# Substitutions in a minibinder against a putative acetyltransferase

The target is a putative acetyltransferase: MKFAVTPEPWDAEDGARLRSMQRSELDARYGSDDHEPGSAPSAEDITVFLVARNHEGTAIACGALRRLDAASAEIKRMFVLPHHRGSGAATAVLRSLEAEAARLGLSELKLETGTAQPDAIRFYEREGYRLIDNFGPYEGEPLSVCYARSLV

The starting binder is: MDKIEKLLELLKKNGLTYFEKMQLEKILESAANSGDLEEILEKAIKFVEQAAKSDKKKDDDVQ

Predicted structure:
Amino acid sequence: MKFAVTPEPWDAEDGARLRSMQRSELDARYGSDDHEPGSAPSAEDITVFLVARNHEGTAIACGALRRLDAASAEIKRMFVLPHHRGSGAATAVLRSLEAEAARLGLSELKLETGTAQPDAIRFYEREGYRLIDNFGPYEGEPLSVCYARSLV
Amino acid sequence: MDKIEKLLELLKKNGLTYFEKMQLEKILESAANSGDLEEILEKAIKFVEQAAKSDKKKDDDVQ
């Protein structure tokens, strides 16, 4: 059973719901609402926002790109509904974000996750992302770990 | 000595991520500073055991 991964408006109901659920889960996991370095993504600074829908049309996962410079973007707001984890949805979103980045002429994707997020770390390493020095707002953040993948 | 063998056996059985390997390296480096090899080996064993207990069926927890 395959997913349809397509661009959707950042402010549309399903995307906003997924990101709200992500925020709630992370807040509970960290025990606070003040755990993200740098500025939160917004409709103004997001270049790509993708939603994965199952065959019933249910929005089950999302992910976004925020441009960093002429050659690269940051992956933000990767999330899969807990009940739909283990289904391949995160990989589908990730590969679609990479395809969109390549279409935009980008040569590299970067991301940050928490040092206390072992499932995310394992996922990105499995999907071909390599550990890099922390970048941008994550510089000097001991609880952040950063990864990148070349698209070329 | 038996702790060394246990650690090596755990490393053979369990695939650590690159990040986990770097964390283990830091634990082992503290042995050169502290001089208490038995304590450092026990910390390393516990670290690898904890990493090995992680159930990777949650592949899509990608936050």

All structures and binding outcomes described here are computed predictions, not measurements.

## 1. Position 60

The first design changes binder aspartate 60 to asparagine. The aspartate lies against target Val80, Arg85 and Ala90 and hydrogen-bonds to the backbone of target residues 86–88. The substitution is predicted to be detrimental, so the starting binder remains the incumbent, the best design so far. No reliable pose emerges. The two side chains have similar shapes, suggesting that the negative charge matters.

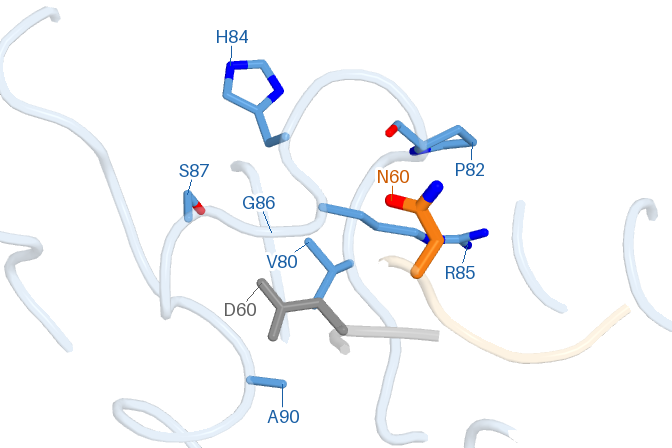
Aspartate 60 to asparagine, overlaid on the earlier pose, with the old side chain gray, the new orange, and target residues including Arg85 and Gly86 blue. Each close-up shows one of several predicted models, with close polar atoms joined by dashes; the discussion ignores those that don't recur across predictions.

## 2. Positions 19, 58 and 59

This design changes phenylalanine 19 to methionine, lysine 58 to aspartate and aspartate 59 to leucine. The helix 2 phenylalanine touches target Thr115, Ile121 and Val145; in the binder's tail, Lys58 has no steady partner and Asp59 pairs with target Arg126. The modelled interface is likely worse than the incumbent's. Its geometry is uncertain, leaving the cause unresolved.

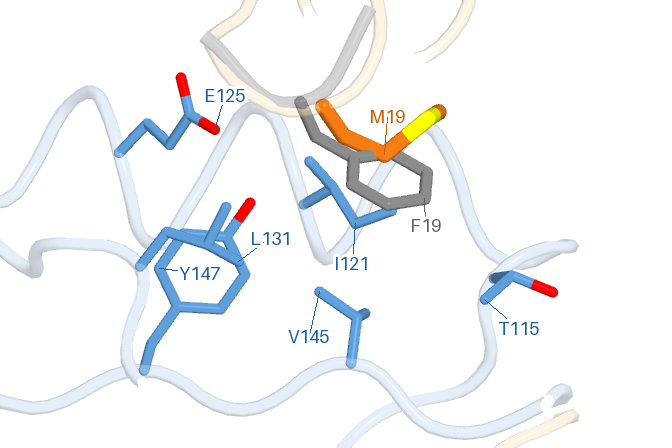
Phenylalanine 19 to methionine, overlaid on the earlier pose near target Ile121 and Val145.

## 3. Positions 19, 61 and 62

The substitutions are phenylalanine 19 to tyrosine, aspartate 61 to asparagine and valine 62 to proline. The aspartate pairs with target Arg29 but lies near the acidic Glu25 and Asp119; the valine touches target Met78, Ala90 and Phe123. There is reason to expect stronger binding, and this design becomes the incumbent.

The tyrosine trades target Thr115 for Leu131, while the proline adds target Val80. The asparagine gives up the salt bridge but removes the like-charge approaches. Reduced repulsion and a stiffer, better-packed tail may both contribute.

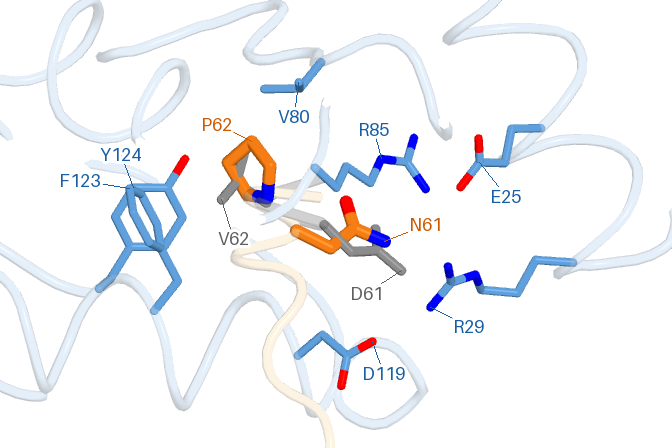
Valine 62 to proline and aspartate 61 to asparagine, near target Val80, Asp119 and Phe123.

## 4. Positions 30, 54 and 55

Serine 30, serine 54 and aspartate 55 each change to alanine. The first has no lasting contact; on helix 3, the second hydrogen-bonds to target Asp119 and the third pairs with target Arg122. The design ranks about level with the incumbent for predicted binding and is not retained. New contacts, including binder Ala54 against target Pro118, may offset the lost polar interactions.

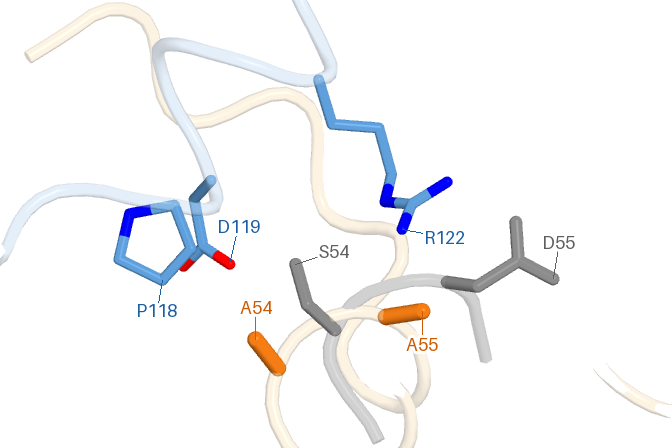
Serine 54 and aspartate 55 to alanine, beside target Pro118, Asp119 and Arg122.

## 5. Positions 18, 19 and 57

This design changes tyrosine 18 to threonine, tyrosine 19 to serine and lysine 57 to leucine. Both tyrosines touch target Leu131, and the lysine pairs with target Asp119. The computed binding call is a large loss. No dependable pose is found, possibly because two aromatic rings and a salt bridge disappear together.

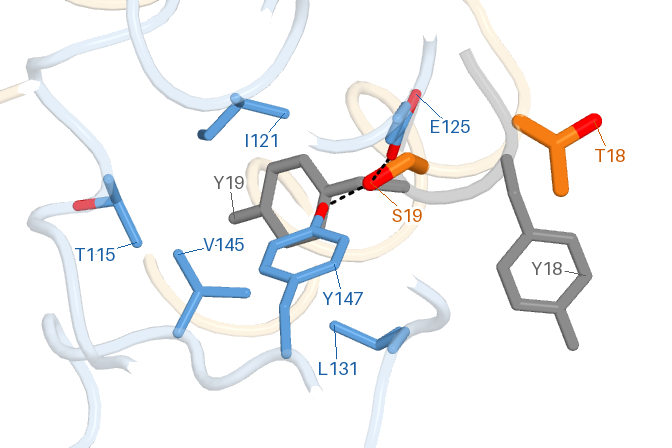
Tyrosine 19 to serine and tyrosine 18 to threonine, near target Ile121, Glu125 and Leu131.

## 6. Positions 17, 57 and 63

Threonine 17 changes to histidine, lysine 57 to asparagine and glutamine 63 to phenylalanine. On the target, the threonine touches Ile121, Arg122 and Glu125, the lysine pairs with Asp119, and the glutamine hydrogen-bonds to Gln22 and Glu25. Predicted affinity falls sharply. The binder cannot be placed reliably; phenylalanine's lack of side-chain hydrogen bonding is one possible cause.

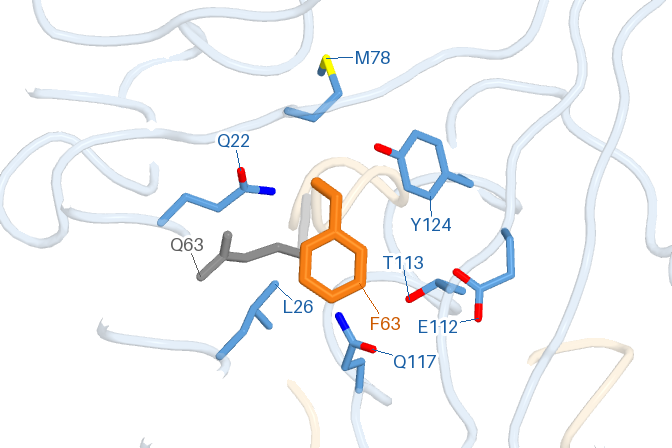
Glutamine 63 to phenylalanine, overlaid on the earlier pose near target Gln22 and Leu26.

## 7. Positions 17, 54 and 59

The substitutions are threonine 17 to valine, serine 54 to valine and aspartate 59 to leucine. The old residues contact target Ile121, Asp119 and Arg85, respectively, among other partners. The combination is predicted to be strongly detrimental. Three polar side chains become hydrophobic, but without a trustworthy pose the contacts offer no explanation.

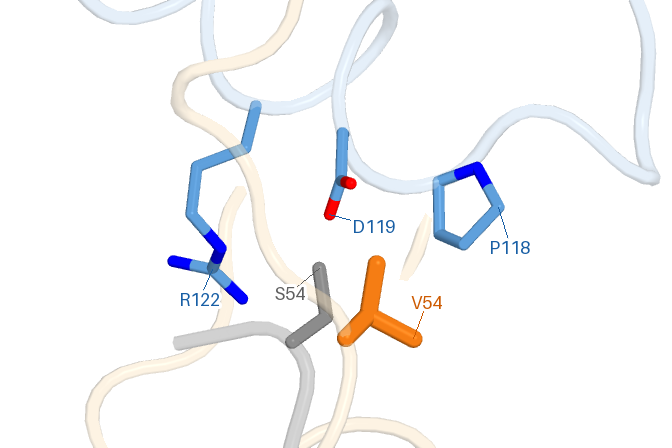
Serine 54 to valine, overlaid on the earlier pose near target Pro118, Asp119 and Arg122.

## 8. Positions 17, 60 and 63

Threonine 17 changes to aspartate, aspartate 60 to glycine and glutamine 63 to arginine. The threonine and glutamine contact target Glu125 and Glu25, respectively, while the incumbent's Asp60 pairs with target Arg126. The modelled interface is likely far worse than the incumbent's. No clear pose results; losing the salt bridge and placing an acid beside target Glu125 could both contribute.

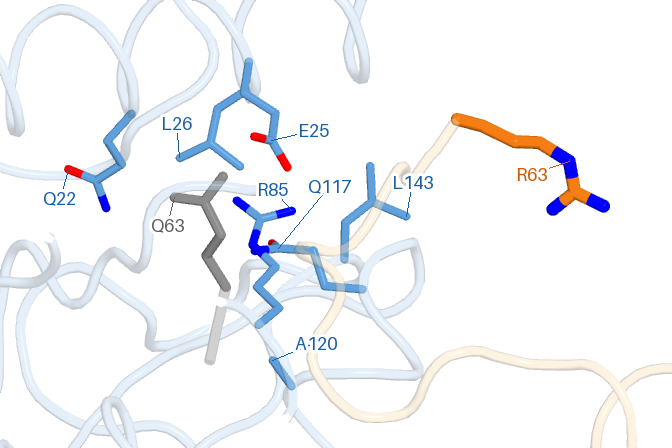
Glutamine 63 to arginine, overlaid on the earlier pose near target Gln22, Glu25 and Leu26.

## 9. Positions 15, 17 and 54

This design changes glycine 15 to glutamate, threonine 17 to valine and serine 54 to valine. The glycine's backbone hydrogen-bonds to target Arg122, which the threonine in the same loop also touches; the serine bonds to target Asp119. Binding is expected to strengthen, and all three substitutions are carried forward.

Binder Glu15 keeps the backbone bond, Val17 keeps target Arg122 and Glu125, and binder Val54 rests against target Pro118, Asp119 and Arg122. Broader packing may explain the gain. Design 7 shares both valines, so its loss probably reflects leucine at 59, the absence of glutamate at 15, or both.

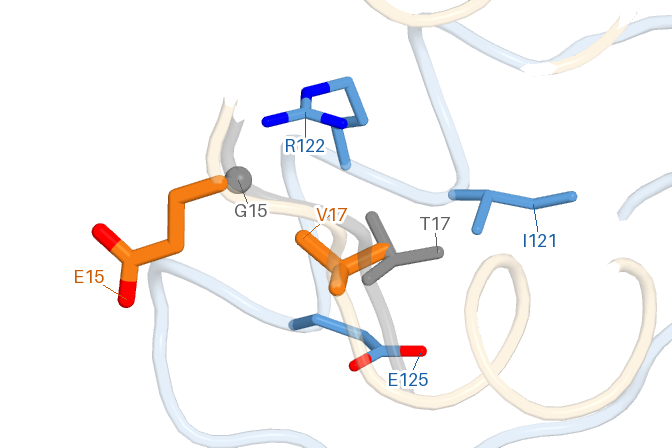
Threonine 17 to valine and glycine 15 to glutamate, beside target Ile121, Arg122 and Glu125.

## 10. Position 55

The sole substitution is aspartate 55 to alanine, at a residue that forms a salt bridge with target Arg122. The design ranks above the incumbent for predicted binding and replaces it. Alanine still touches the arginine, which also pairs with binder Glu20, so a second acid may be unnecessary. Design 4 includes this substitution without a net gain, suggesting that its benefit depends on neighbouring residues.

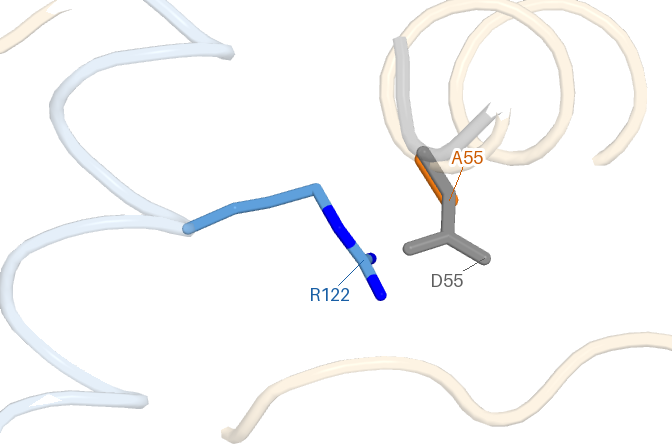
Aspartate 55 to alanine, beside target Arg122.

## 11. Positions 3, 18, 53 and 58

Lysine 3 changes to asparagine, tyrosine 18 to threonine, lysine 53 to glutamate and lysine 58 to glycine. Only the tyrosine engages the target substantially, touching Leu131 and bonding through its backbone to Glu125. The computed binding call is a gain, making this the incumbent.

The threonine gives up target Leu131 but adds a side-chain hydrogen bond to Glu125. That bond plausibly helps, although no substitution is isolated. Its acceptance here also shifts suspicion in design 5 toward positions 19 and 57.

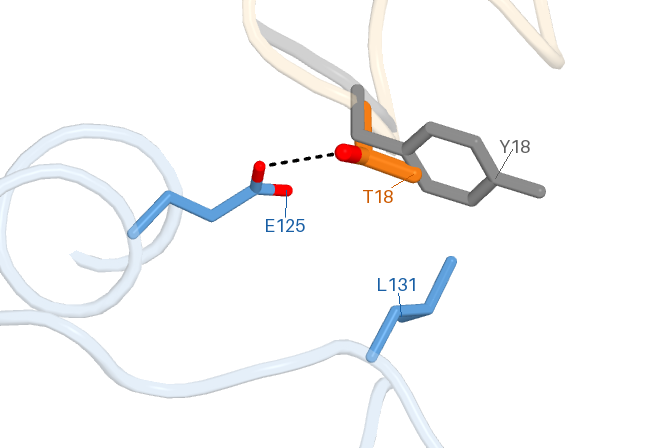
Tyrosine 18 to threonine, beside target Glu125 and Leu131.

## 12. Position 62

This design changes proline 62 to tryptophan. The proline sits among target Met78, Phe79, Val80, Ala90 and Phe123. Predicted affinity drops steeply. Tryptophan touches only target Asp119, and binder Asp59 and Asp60 also lose interactions. The indole is probably too large for this hydrophobic pocket.

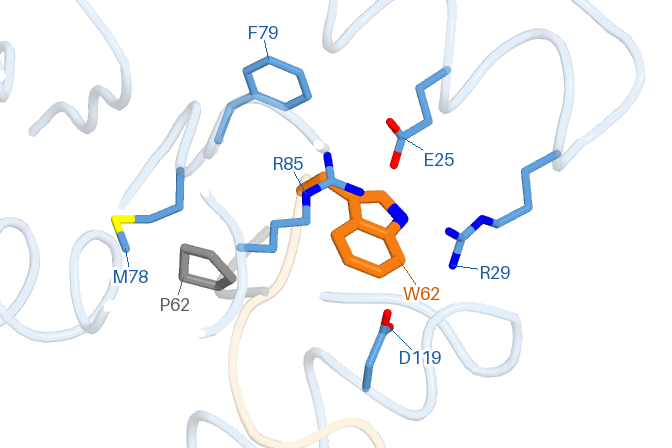
Proline 62 to tryptophan, with the old binder overlaid on the new pose near target Met78, Phe79 and Asp119.

## 13. Position 46

The substitution is lysine 46 to glutamate, at a helix 3 site without persistent target contact. It is predicted to be inconsequential, and the incumbent stays. Glutamate also finds no partner, so the charge reversal is probably too remote to matter.

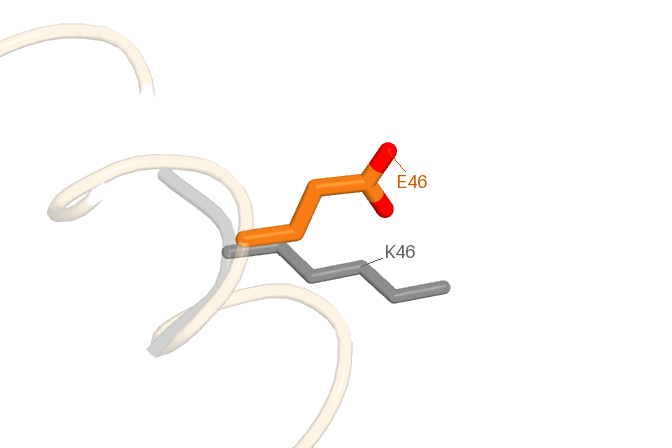
Lysine 46 to glutamate, with no target residue near enough to draw.

## 14. Positions 20, 54 and 55

Glutamate 20 changes to alanine, valine 54 to leucine and alanine 55 to lysine. All three old residues touch target Arg122, with the glutamate forming a salt bridge. The modelled interface is likely much worse than the incumbent's. The pose is unresolved, but removing an acid and adding a positive charge beside the arginine could be costly.

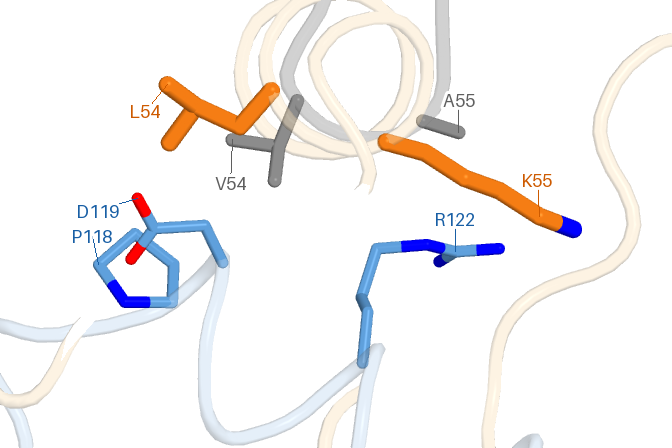
Valine 54 to leucine and alanine 55 to lysine, overlaid on the earlier pose near target Pro118 and Arg122.

## 15. Positions 3, 17, 18 and 58

This design reverts asparagine 3 to lysine, valine 17 to threonine and threonine 18 to tyrosine, and changes glycine 58 to aspartate. Binder Val17 and Thr18 contact target Glu125, the glycine grazes target Gly86, and the asparagine has no steady partner. There is reason to expect weaker binding.

The tyrosine regains target Leu131 and the aspartate pairs with target Arg126. These additions may not compensate for the lost side-chain bond to target Glu125 and reduced packing around Arg122.

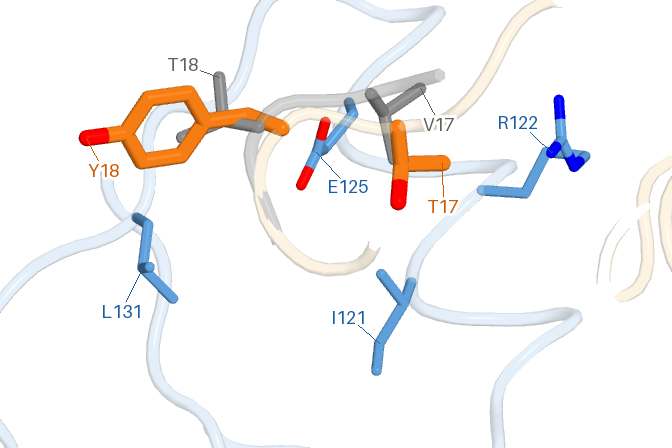
Valine 17 to threonine and threonine 18 to tyrosine, near target Arg122, Glu125 and Leu131.

## 16. Positions 18, 61 and 62

Threonine 18 changes to arginine, asparagine 61 to tryptophan and proline 62 to leucine. The first two hydrogen-bond to target Glu125 and Asp119, respectively, and the proline occupies the hydrophobic pocket. The design ranks far below the incumbent for predicted binding. The pose shifts, both side-chain bonds vanish, and leucine lies against target Glu25 and Leu26. The bulkier tail apparently no longer fits its original site.

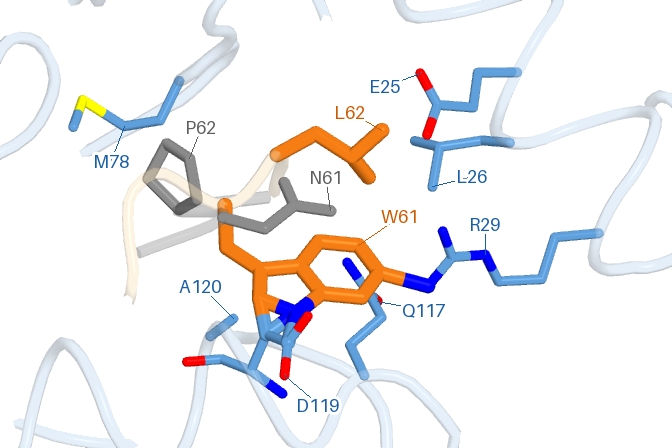
Proline 62 to leucine and asparagine 61 to tryptophan, near target Glu25, Leu26 and Asp119.

## 17. Position 60

This design changes aspartate 60 to threonine. The aspartate touches target Phe123 and pairs with Arg126. The computed binding call is a large loss. Threonine keeps both partners, but a hydrogen bond replaces the salt bridge. Together with design 1, this suggests that polarity cannot stand in for negative charge here.

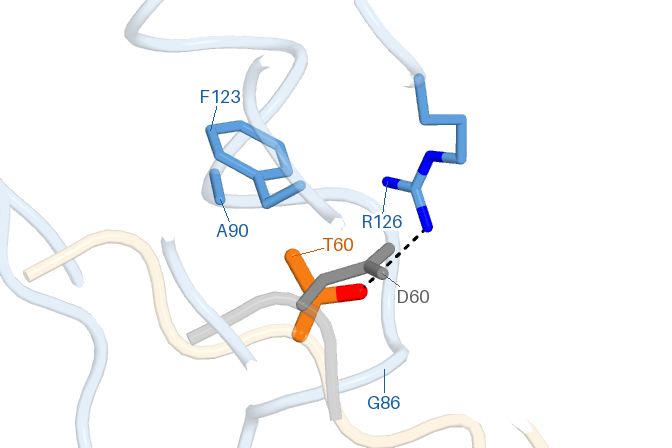
Aspartate 60 to threonine, beside target Phe123 and Arg126.

## 18. Positions 20, 55 and 63

The substitutions are glutamate 20 to glycine, alanine 55 to arginine and glutamine 63 to isoleucine. The first two sites touch target Arg122, and the glutamine hydrogen-bonds to target Glu25. Predicted affinity declines greatly. No convincing pose emerges; as in design 14, repulsion near target Arg122 is plausible, perhaps compounded by losing the glutamine's amide.

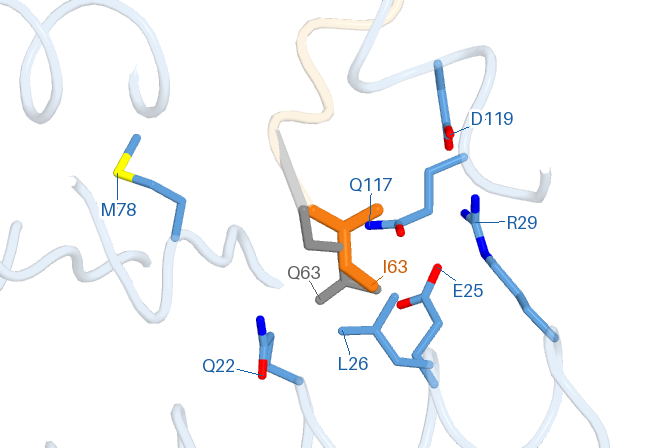
Glutamine 63 to isoleucine, near target Gln22, Glu25 and Leu26.

## 19. Positions 13, 17 and 58

Lysine 13 changes to glutamate, valine 17 to threonine and glycine 58 to aspartate. The lysine lacks a stable contact, the valine touches target Arg122 and Glu125, and the glycine brushes target Gly86. The combination is predicted to be detrimental.

The threonine keeps both partners and the aspartate pairs with target Arg126, but binder Glu20 loses packing against target Arg122, and binder Gln63 its bond to target Thr113. The substitutions at 17 and 58, shared with design 15, are the likeliest causes but cannot be separated.

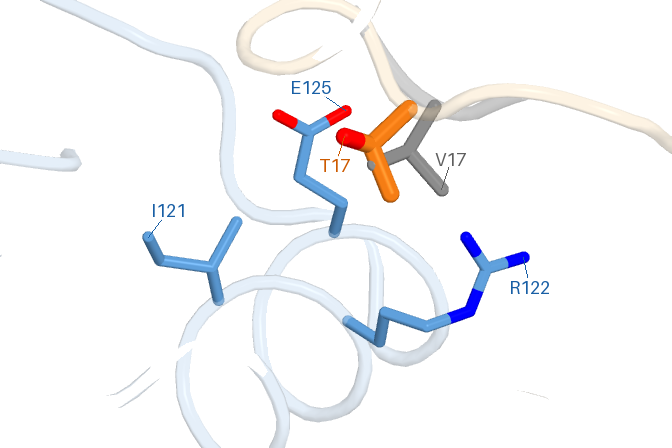
Valine 17 to threonine, beside target Ile121, Arg122 and Glu125.

## What the predictions favor

Design 11 is the overall best, with predicted binding far better than the starting binder's. It accumulates the substitutions of designs 3, 9, 10 and 11.

Its sequence is: MDNIEKLLELLKKNELVTYEKMQLEKILESAANSGDLEEILEKAIKFVEQAAEVAKKGDDNPQ

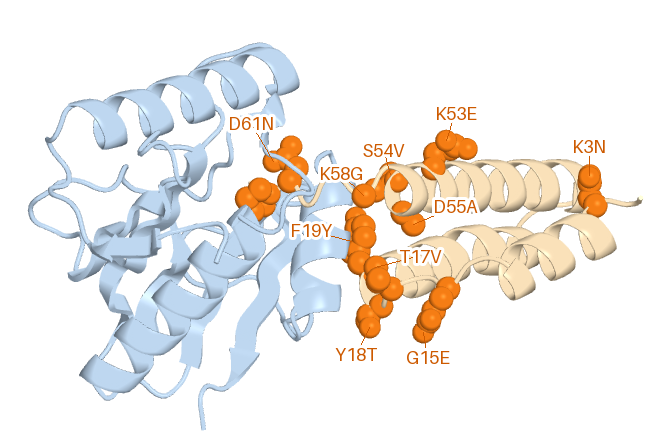
The final complex, with the target pale blue, the binder pale orange and side chains that differ from the start as orange spheres.

In the binder's tail, the predictions favor aspartate at 60 for target Arg126, a neutral amide at 61 beside target Asp119, and compact proline at 62 in the hydrophobic pocket. Keeping binder Asp59 and Gln63 also appears preferable, although their replacements occur only alongside other substitutions.

On the binder's body, the favored combination has a small hydrogen-bond donor at 18 for target Glu125 and an aromatic ring at 19 against target Ile121, Leu131 and Val145. Binder Glu15, Val17, Glu20, Val54 and Ala55 surround target Arg122 with a backbone bond, a salt bridge and small nonpolar side chains. Of these, only Ala55 is tested alone.

The predictions disfavor neutral residues at 60, bulky ones at 62, and removing the acid at 20 while adding a positive charge at 55. Extra salt bridges are no guarantee of improvement: every design with aspartate at 58 is predicted to bind less well, whereas two of the predicted gains give a salt bridge up.